# Editing a nanobody against a bacterial YceI-like protein

The starting design is a nanobody that sits against the strands of a bacterial lipid/polyisoprenoid-binding YceI-like domain-containing protein.

Starting nanobody: QVQLVESGGGLVQAGGSLRLSCAASGRTSRPYVTGWFRQAPGKEREIVGAIKSSDGSTYYADSVRGRVTISRDYAQNTVYLQMNSLKPEDTAVYYCAAVKVFVGPIPIDPDDYGYWGQGTQVTVSS

Target: MKQFVTTLLILATLILQAQDKYLTKSGSLGFEASVPSFEEVKAKNESVTVILNTENGEIAALLLVKGFRFKNALMEEHFNENYAESELYPKATFRGKIVNFSMDGLEGSKIQKVTIEGKLDFHGKTKQVTHITANISKNEHIISIEGSFIVQASDFNIEIPKIVKNKLSNEVHVAFNFDLVKK

Structure prediction before any mutation:
Amino acid sequence: MKQFVTTLLILATLILQAQDKYLTKSGSLGFEASVPSFEEVKAKNESVTVILNTENGEIAALLLVKGFRFKNALMEEHFNENYAESELYPKATFRGKIVNFSMDGLEGSKIQKVTIEGKLDFHGKTKQVTHITANISKNEHIISIEGSFIVQASDFNIEIPKIVKNKLSNEVHVAFNFDLVKK
Amino acid sequence: QVQLVESGGGLVQAGGSLRLSCAASGRTSRPYVTGWFRQAPGKEREIVGAIKSSDGSTYYADSVRGRVTISRDYAQNTVYLQMNSLKPEDTAVYYCAAVKVFVGPIPIDPDDYGYWGQGTQVTVSS
């Protein structure tokens, strides 16, 4: 009797935790490392996995580096072979939280500005990022998160050769757009 | 994934007005930018205007500036193109398009837009 009731309570808590997850496997993320007048080093990845725990605002993201698409196929090859070294470092990951996250703040269709902070792993290096500004909203069973941030290529052990500094920037602009569906 | 559906096209008198709608259907994404493009017979597809979802800022092409307004209905996930003072030169197929991510200002190049509707015809009679 007591063990059956205890088992039911444990199962109920597991079910409740699953209700607090929103996820996508098709999140969108792009970056540009070109100088403003040169868009050749611009790429998009449309296969980002993102999980949000709405109970505590914890967020994680994962992408495959070879999932980045460039308009220029030669630049895509150089990115994978010479900059990201995607055979050696196949993934980029983020683990962090939405600061002061609350489901109550998502009522209605209004967009709310939030801050996201956490650890970004890329090219074998880990960087704490504390200044990601994002807009978050909820419509029915979808939580939408979009925003942008800047990283330095040198923070990830990627050096921009002097000969190409008129086309490439150490400052990498990142944008993302995630539509998370309730699990 | 994202499916865009235009509506509101038709025949209108010169000097008249028309409102086009772009609805996202299915599992909705909130794009970075939703844009309106048009293609007149024998011409290249050109931007009419666009709206950024984050702050509602807009871009309008010079050929339509002052005559069009783009607005958004958050609850319906719909973007509108209000066109006034229509001219026969505005006759075209009008397309809704979207960009999910983009770094920089609102893109005006059709090649930067990854999602397109099927288009709606607008015909302006003289």

Every structure and outcome here reflects a computer model's prediction, with nothing measured at the bench. Numbering runs sequentially along each chain.

The nanobody mainly uses its first and third binding loops, CDR1 and CDR3. CDR1 meets target Ser144, Asn177 and Asp179, while CDR3 lies across the strands bearing target Ser28, Lys44 and Ala175. Each variant edits the reference, meaning the best nanobody so far, and is compared with it.

## Val101Ala, Phe102Leu and Tyr115Trp

Q: In CDR3, Val101 rests against target Ser28, Leu29, Lys44, Ala175 and Phe176. Phe102 grazes target Lys42 and Ala175, and Tyr115 hydrogen-bonds to target Glu46. What do Val101Ala, Phe102Leu and Tyr115Trp do together?

A: The variant ranks far worse, and the model cannot place it reliably. Alanine may underfill valine's space, though any of the edits could be responsible.

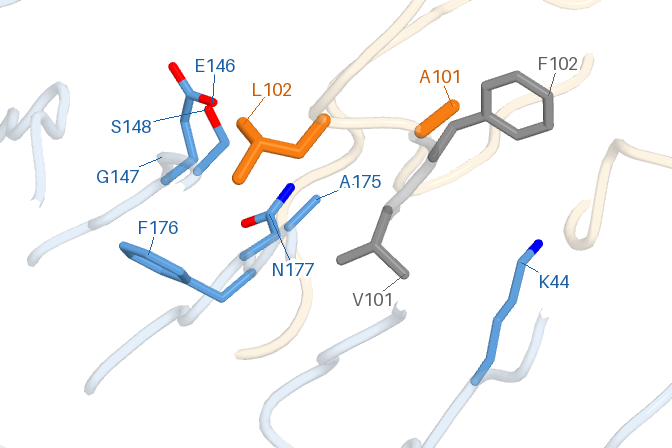
Val101Ala and Phe102Leu, overlaid on the reference pose near target Lys44 and Ala175, with old side chains gray, new ones orange and target residues blue. Only one of the repeated predictions is pictured each time, with dashes for its possible hydrogen bonds; a bond that most other predictions lack is treated as absent in the text.

## Thr28Ile, Ser54Ala and Val101Phe

Q: CDR1's Thr28 brushes target Ile142 and Asp179, and CDR2's Ser54 brushes target Ile111, Asn135 and Glu146. What if Thr28Ile and Ser54Ala accompany Val101Phe, which enlarges the packed valine?

A: By the model, binding becomes far less likely. No dependable pose emerges. The ring may be too bulky, but its effect is not isolated.

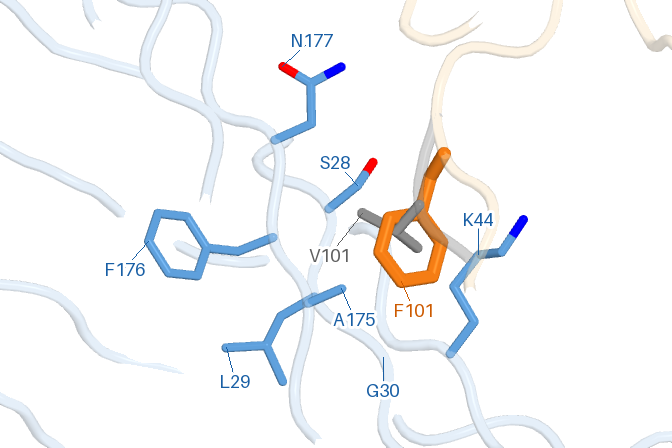
Val101Phe among target Ser28, Leu29, Lys44 and Ala175.

## Gly104Arg

Q: Gly104 in CDR3 has no lasting contact with the target. How does Gly104Arg fare?

A: It is predicted to be severely damaging, leaving the pose uncertain. The loop may need glycine's flexibility or small size.

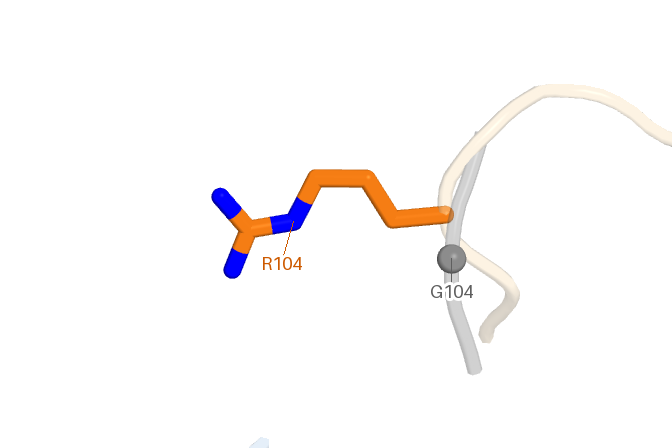
Gly104Arg overlaid on the reference pose, with no target residue close enough to draw.

## Pro105Val

Q: Neighbouring Pro105 also lacks a steady target contact. What follows from Pro105Val?

A: The modelled interaction gets much weaker, with no trustworthy placement. Contacts do not explain this; proline's ring may help shape CDR3.

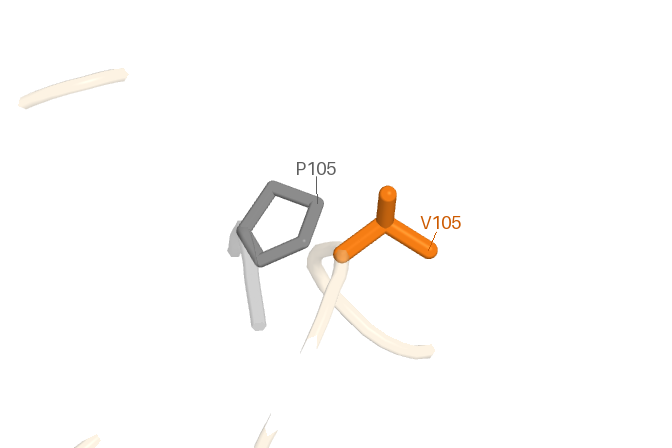
Pro105Val, with no target residue near enough to show.

## Asp112Ser

Q: CDR3's Asp112 forms a salt bridge with target Lys71 and a backbone hydrogen bond to target Lys44. What does Asp112Ser do?

A: The variant ranks far worse, and its pose is unresolved. Losing a negative charge beside the target's lysines is a plausible cause.

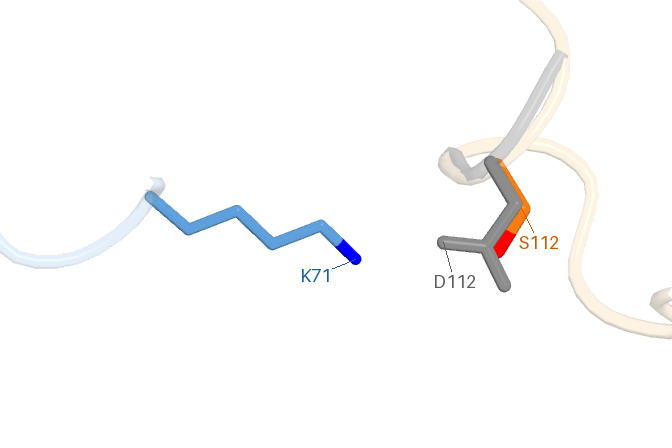
Asp112Ser overlaid on the reference pose beside target Lys71.

## Val99Asp, Lys100Arg and Ile106Lys

Q: In CDR3, Val99 skims target Lys44, Lys100 contacts target Ser28, Asn177 and Asp179, and Ile106 has no steady partner. How do Val99Asp, Lys100Arg and Ile106Lys fare?

A: This variant is predicted to bind more tightly and becomes the reference. Asp99 forms a salt bridge with target Lys44, despite the like charge of target Glu46 nearby. Arg100 keeps the bridge to target Asp179 and adds hydrogen bonds to target Ser28 and the Asn177 backbone. Lys106 finds no partner. The new polar contacts probably help, though no single edit can take the credit.

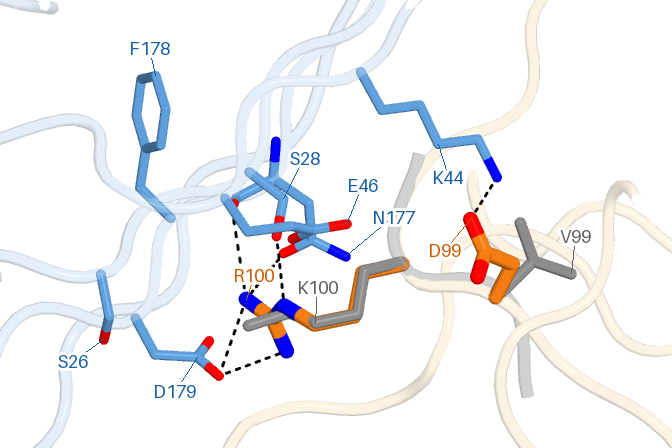
Lys100Arg and Val99Asp with target Ser28, Lys44, Glu46, Asn177 and Asp179.

## Tyr32Ala

Q: Tyr32 in CDR1 leans on target Glu146. What happens when Tyr32Ala removes the ring?

A: The variant ranks better, and the edit is carried forward. Ala32 only brushes target Asn177. Binder Thr28 gains a hydrogen bond to target Asp179, while binder Ser53, Gly104 and Pro105 lose contacts. These changes offer no clear explanation, though less bulk may let CDR1 settle differently.

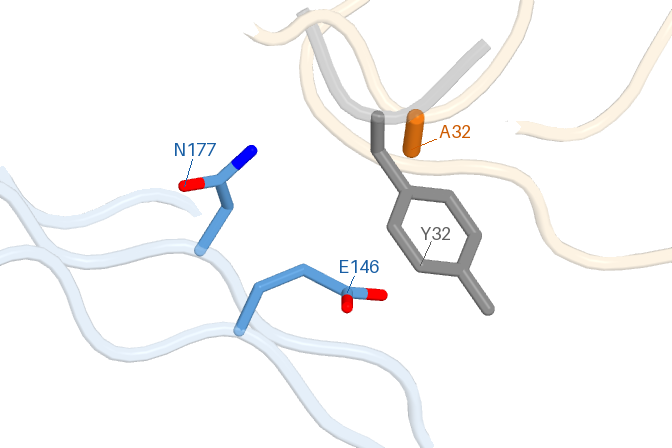
Tyr32Ala beside target Glu146 and Asn177.

## Arg100Ser

Q: Binder Arg100 hydrogen-bonds to target Asn177 and pairs with target Asp179. What is the effect of Arg100Ser?

A: It is predicted to be tolerated, ranking about level, and the reference keeps arginine. Ser100 retains the backbone hydrogen bond to target Asn177 and bonds to target Ser28. Gains elsewhere, including binder Asp112 pairing with target Lys71, may offset the lost salt bridge.

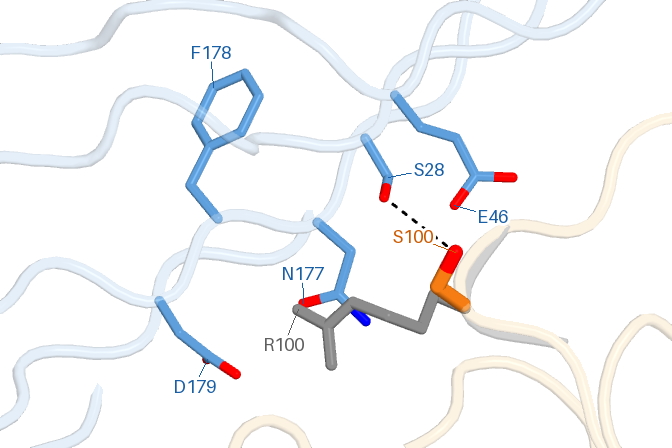
Arg100Ser with target Ser28, Asn177 and Asp179.

## Asp109Ser

Q: CDR3's Asp109 forms a salt bridge with target Lys71 but lies near the like charge of target Glu40. How does Asp109Ser fare?

A: The modelled interaction gets stronger, making this the reference. Ser109 has no steady contact, but binder Arg27 now hydrogen-bonds to target Ser26 and Ser28 and pairs with target Glu46. Relief of repulsion, together with these CDR1 contacts, may outweigh the lost bridge.

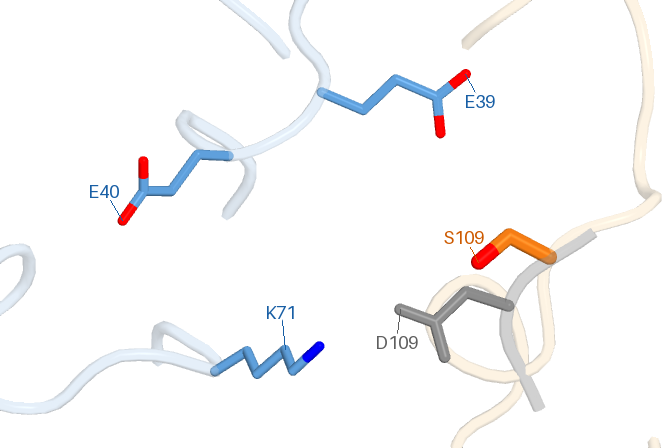
Asp109Ser near target Glu39, Glu40 and Lys71.

## Arg100Lys

Q: Binder Arg100 now hydrogen-bonds to target Ser28 and Asn177 and pairs with target Asp179. What does Arg100Lys, which conserves the charge, do?

A: The variant is predicted to bind more weakly. Lysine keeps the salt bridge and backbone bond but loses the other hydrogen bonds. The pose shifts, and binder Arg27 loses its new contacts. Since serine is tolerated here, the shift may matter more than the absence of arginine itself.

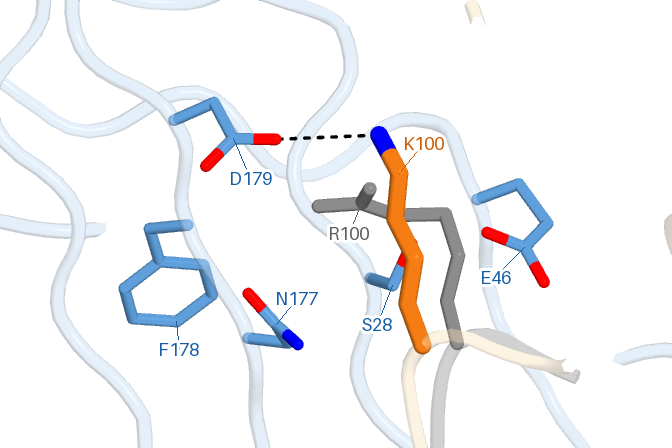
Arg100Lys with target Ser28, Glu46, Asn177 and Asp179.

## Asp99Asn

Q: Binder Asp99 pairs with target Lys44, close to target Glu46. What happens with Asp99Asn, similar in shape but neutral?

A: It ranks far worse. Asn99 scarcely reaches either residue, and binder Arg27 again loses contacts. Attraction to the lysine apparently outweighs repulsion from the glutamate.

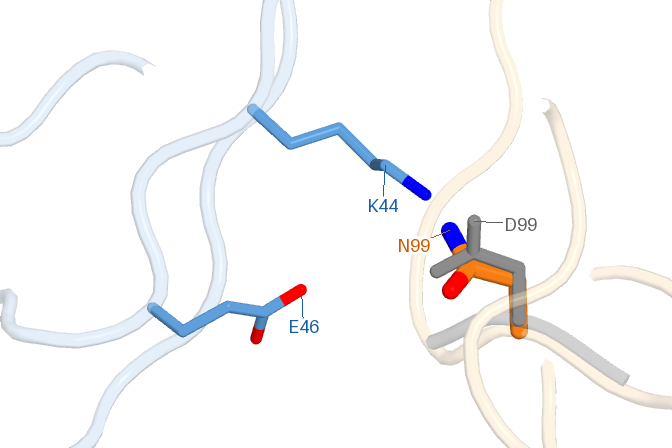
Asp99Asn beside target Lys44 and Glu46.

## Arg30Gly, Val101Tyr and Val103Lys

Q: CDR1's Arg30 bonds to target Ser144, Asn177 and Asp179. Val101 nestles by target Leu29 and Ala175, and Val103 lies against target Phe31, Glu32, His173 and Ala175. What comes of Arg30Gly, Val101Tyr and Val103Lys?

A: The model finds binding far less likely and offers no reliable pose. Lost polar bonds, crowding and a charge on a packing surface could each contribute.

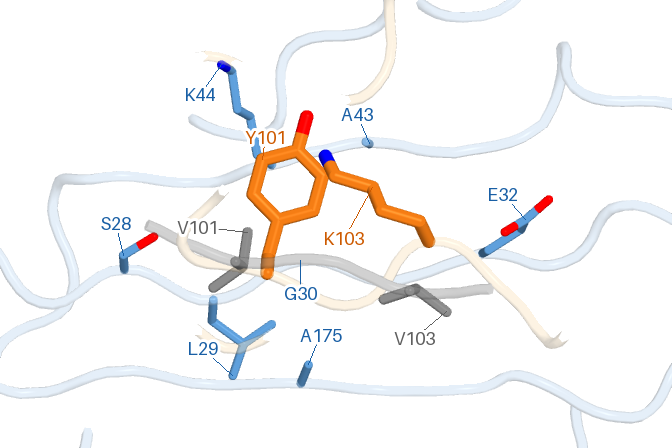
Val101Tyr and Val103Lys near target Leu29, Glu32, Lys44 and Ala175.

## Asp99Ile, Arg100Lys and Val101Pro

Q: Binder Asp99 and Arg100 pair with target Lys44 and Asp179 respectively, beside the packed Val101. How do Asp99Ile, Arg100Lys and Val101Pro fare?

A: Together they are predicted to be highly damaging, with no convincing placement. Isoleucine removes the acid and proline may distort the backbone, while lysine already ranks worse alone.

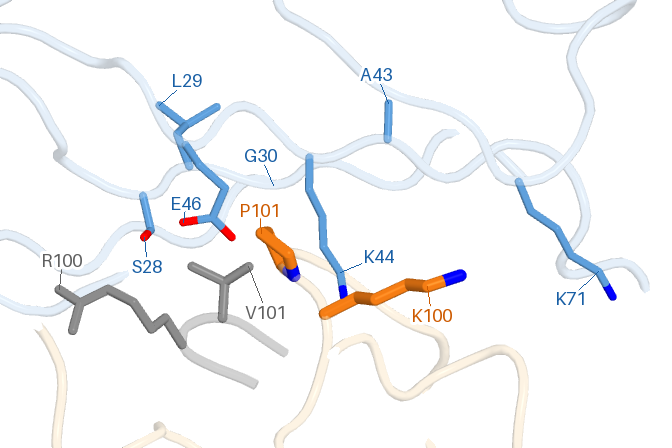
Val101Pro and Arg100Lys overlaid on the reference pose near target Ser28, Leu29 and Lys44.

## Arg27Asn, Gly104His and Gly114Gln

Q: Binder Arg27 bonds to target Ser26, Ser28 and Glu46. In CDR3, Gly104 grazes target Glu32 and Gly114 grazes target Lys44. What do Arg27Asn, Gly104His and Gly114Gln do?

A: The modelled interaction weakens greatly. The new residues make only glancing contacts, and binder Arg30 loses hydrogen bonds to target Ser144 and Asn177. Removing the arginine may be responsible, as may replacing either glycine.

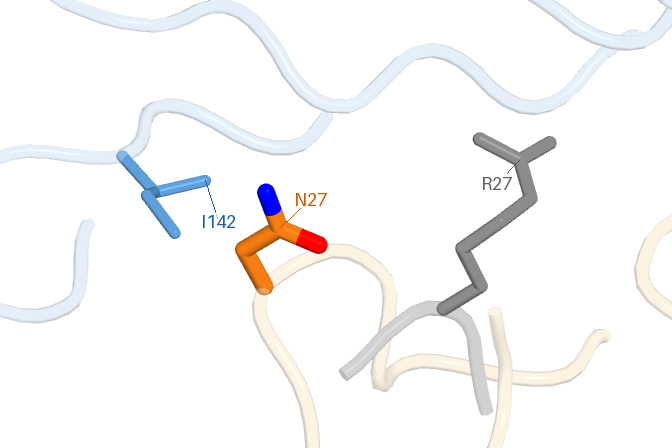
Arg27Asn near target Ile142, with the reference overlaid on the variant's pose.

## Val33Ala, Ser54Leu and Ile108Tyr

Q: Val33 in CDR1, Ser54 in CDR2 and Ile108 in CDR3 have no steady target contacts. What follows from Val33Ala, Ser54Leu and Ile108Tyr?

A: The ranking is essentially unchanged, and the reference stays. Leu54 settles against target Asn135, Glu146 and Gly147, while Ala33 and Tyr108 find no partners. Binder Val103 loses its backbone bond to target Lys42, perhaps cancelling any gain.

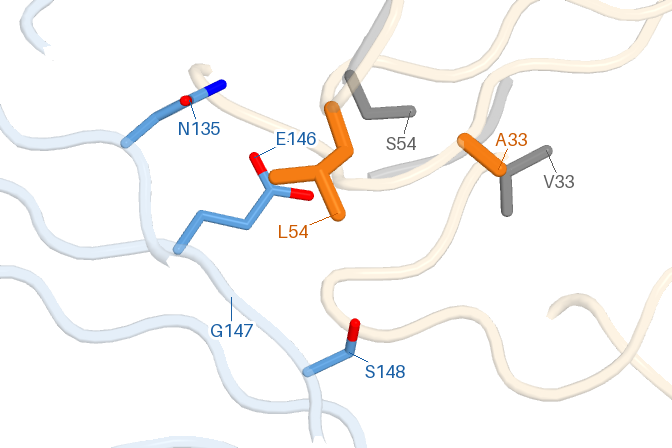
Ser54Leu and Val33Ala with target Asn135, Glu146 and Gly147.

## Arg27His, Asp99Ser and Arg100Lys

Q: Binder Arg27, Asp99 and Arg100 form salt bridges with target Glu46, Lys44 and Asp179 respectively. How do Arg27His, Asp99Ser and Arg100Lys fare?

A: The variant is predicted to bind far more weakly. Ser99 hydrogen-bonds to target Lys44 and Lys100 keeps the backbone bond to target Asn177, but His27 only brushes the target. All those salt bridges disappear, which probably contributes, and binder Arg30 loses contacts too.

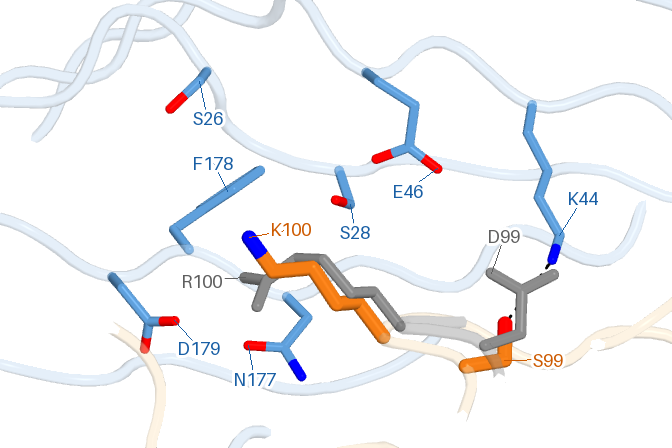
Arg100Lys and Asp99Ser with target Ser28, Lys44, Asn177 and Asp179.

## What this target wants

The best design overall carries Tyr32Ala, Val99Asp, Lys100Arg, Ile106Lys and Asp109Ser. It ranks far better than the start, and its interface is confidently predicted.

Final nanobody: QVQLVESGGGLVQAGGSLRLSCAASGRTSRPAVTGWFRQAPGKEREIVGAIKSSDGSTYYADSVRGRVTISRDYAQNTVYLQMNSLKPEDTAVYYCAADRVFVGPKPISPDDYGYWGQGTQVTVSS

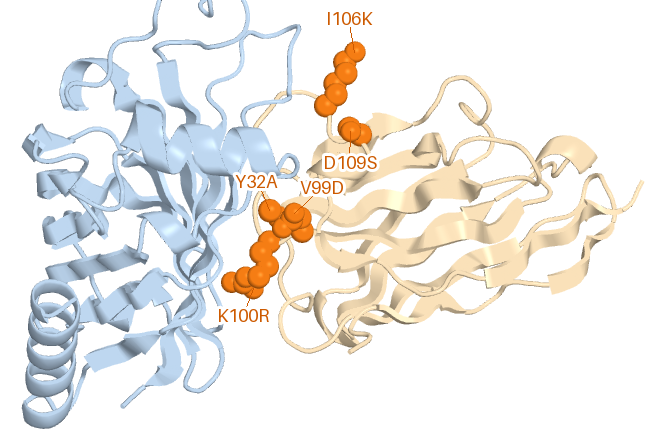
The final complex, with the target pale blue, the binder pale orange and side chains that differ from the start as orange spheres.

The predictions favor compact hydrophobic side chains surrounded by matched charges. Binder Val101 and Val103 supply the packing against the target's strands. Every variant replacing either ranks far worse, although always alongside other edits.

Around them, the favored design sets acids against the target's lysines: binder Asp99 with Lys44, Asp111 with Lys71 and Asp112 with Lys42. Single edits support the acids at 99 and 112. Binder arginines meet the target's acids, Arg27 at Glu46 and both Arg30 and Arg100 at Asp179. Position 100 tolerates serine, but lysine ranks worse.

The predictions also favor small, neutral residues at binder positions 32 and 109. They argue against an acid near target Glu40, against neutralizing binder Asp99 or Asp112, and against assuming that binder Gly104 and Pro105 are free to change because they make little contact.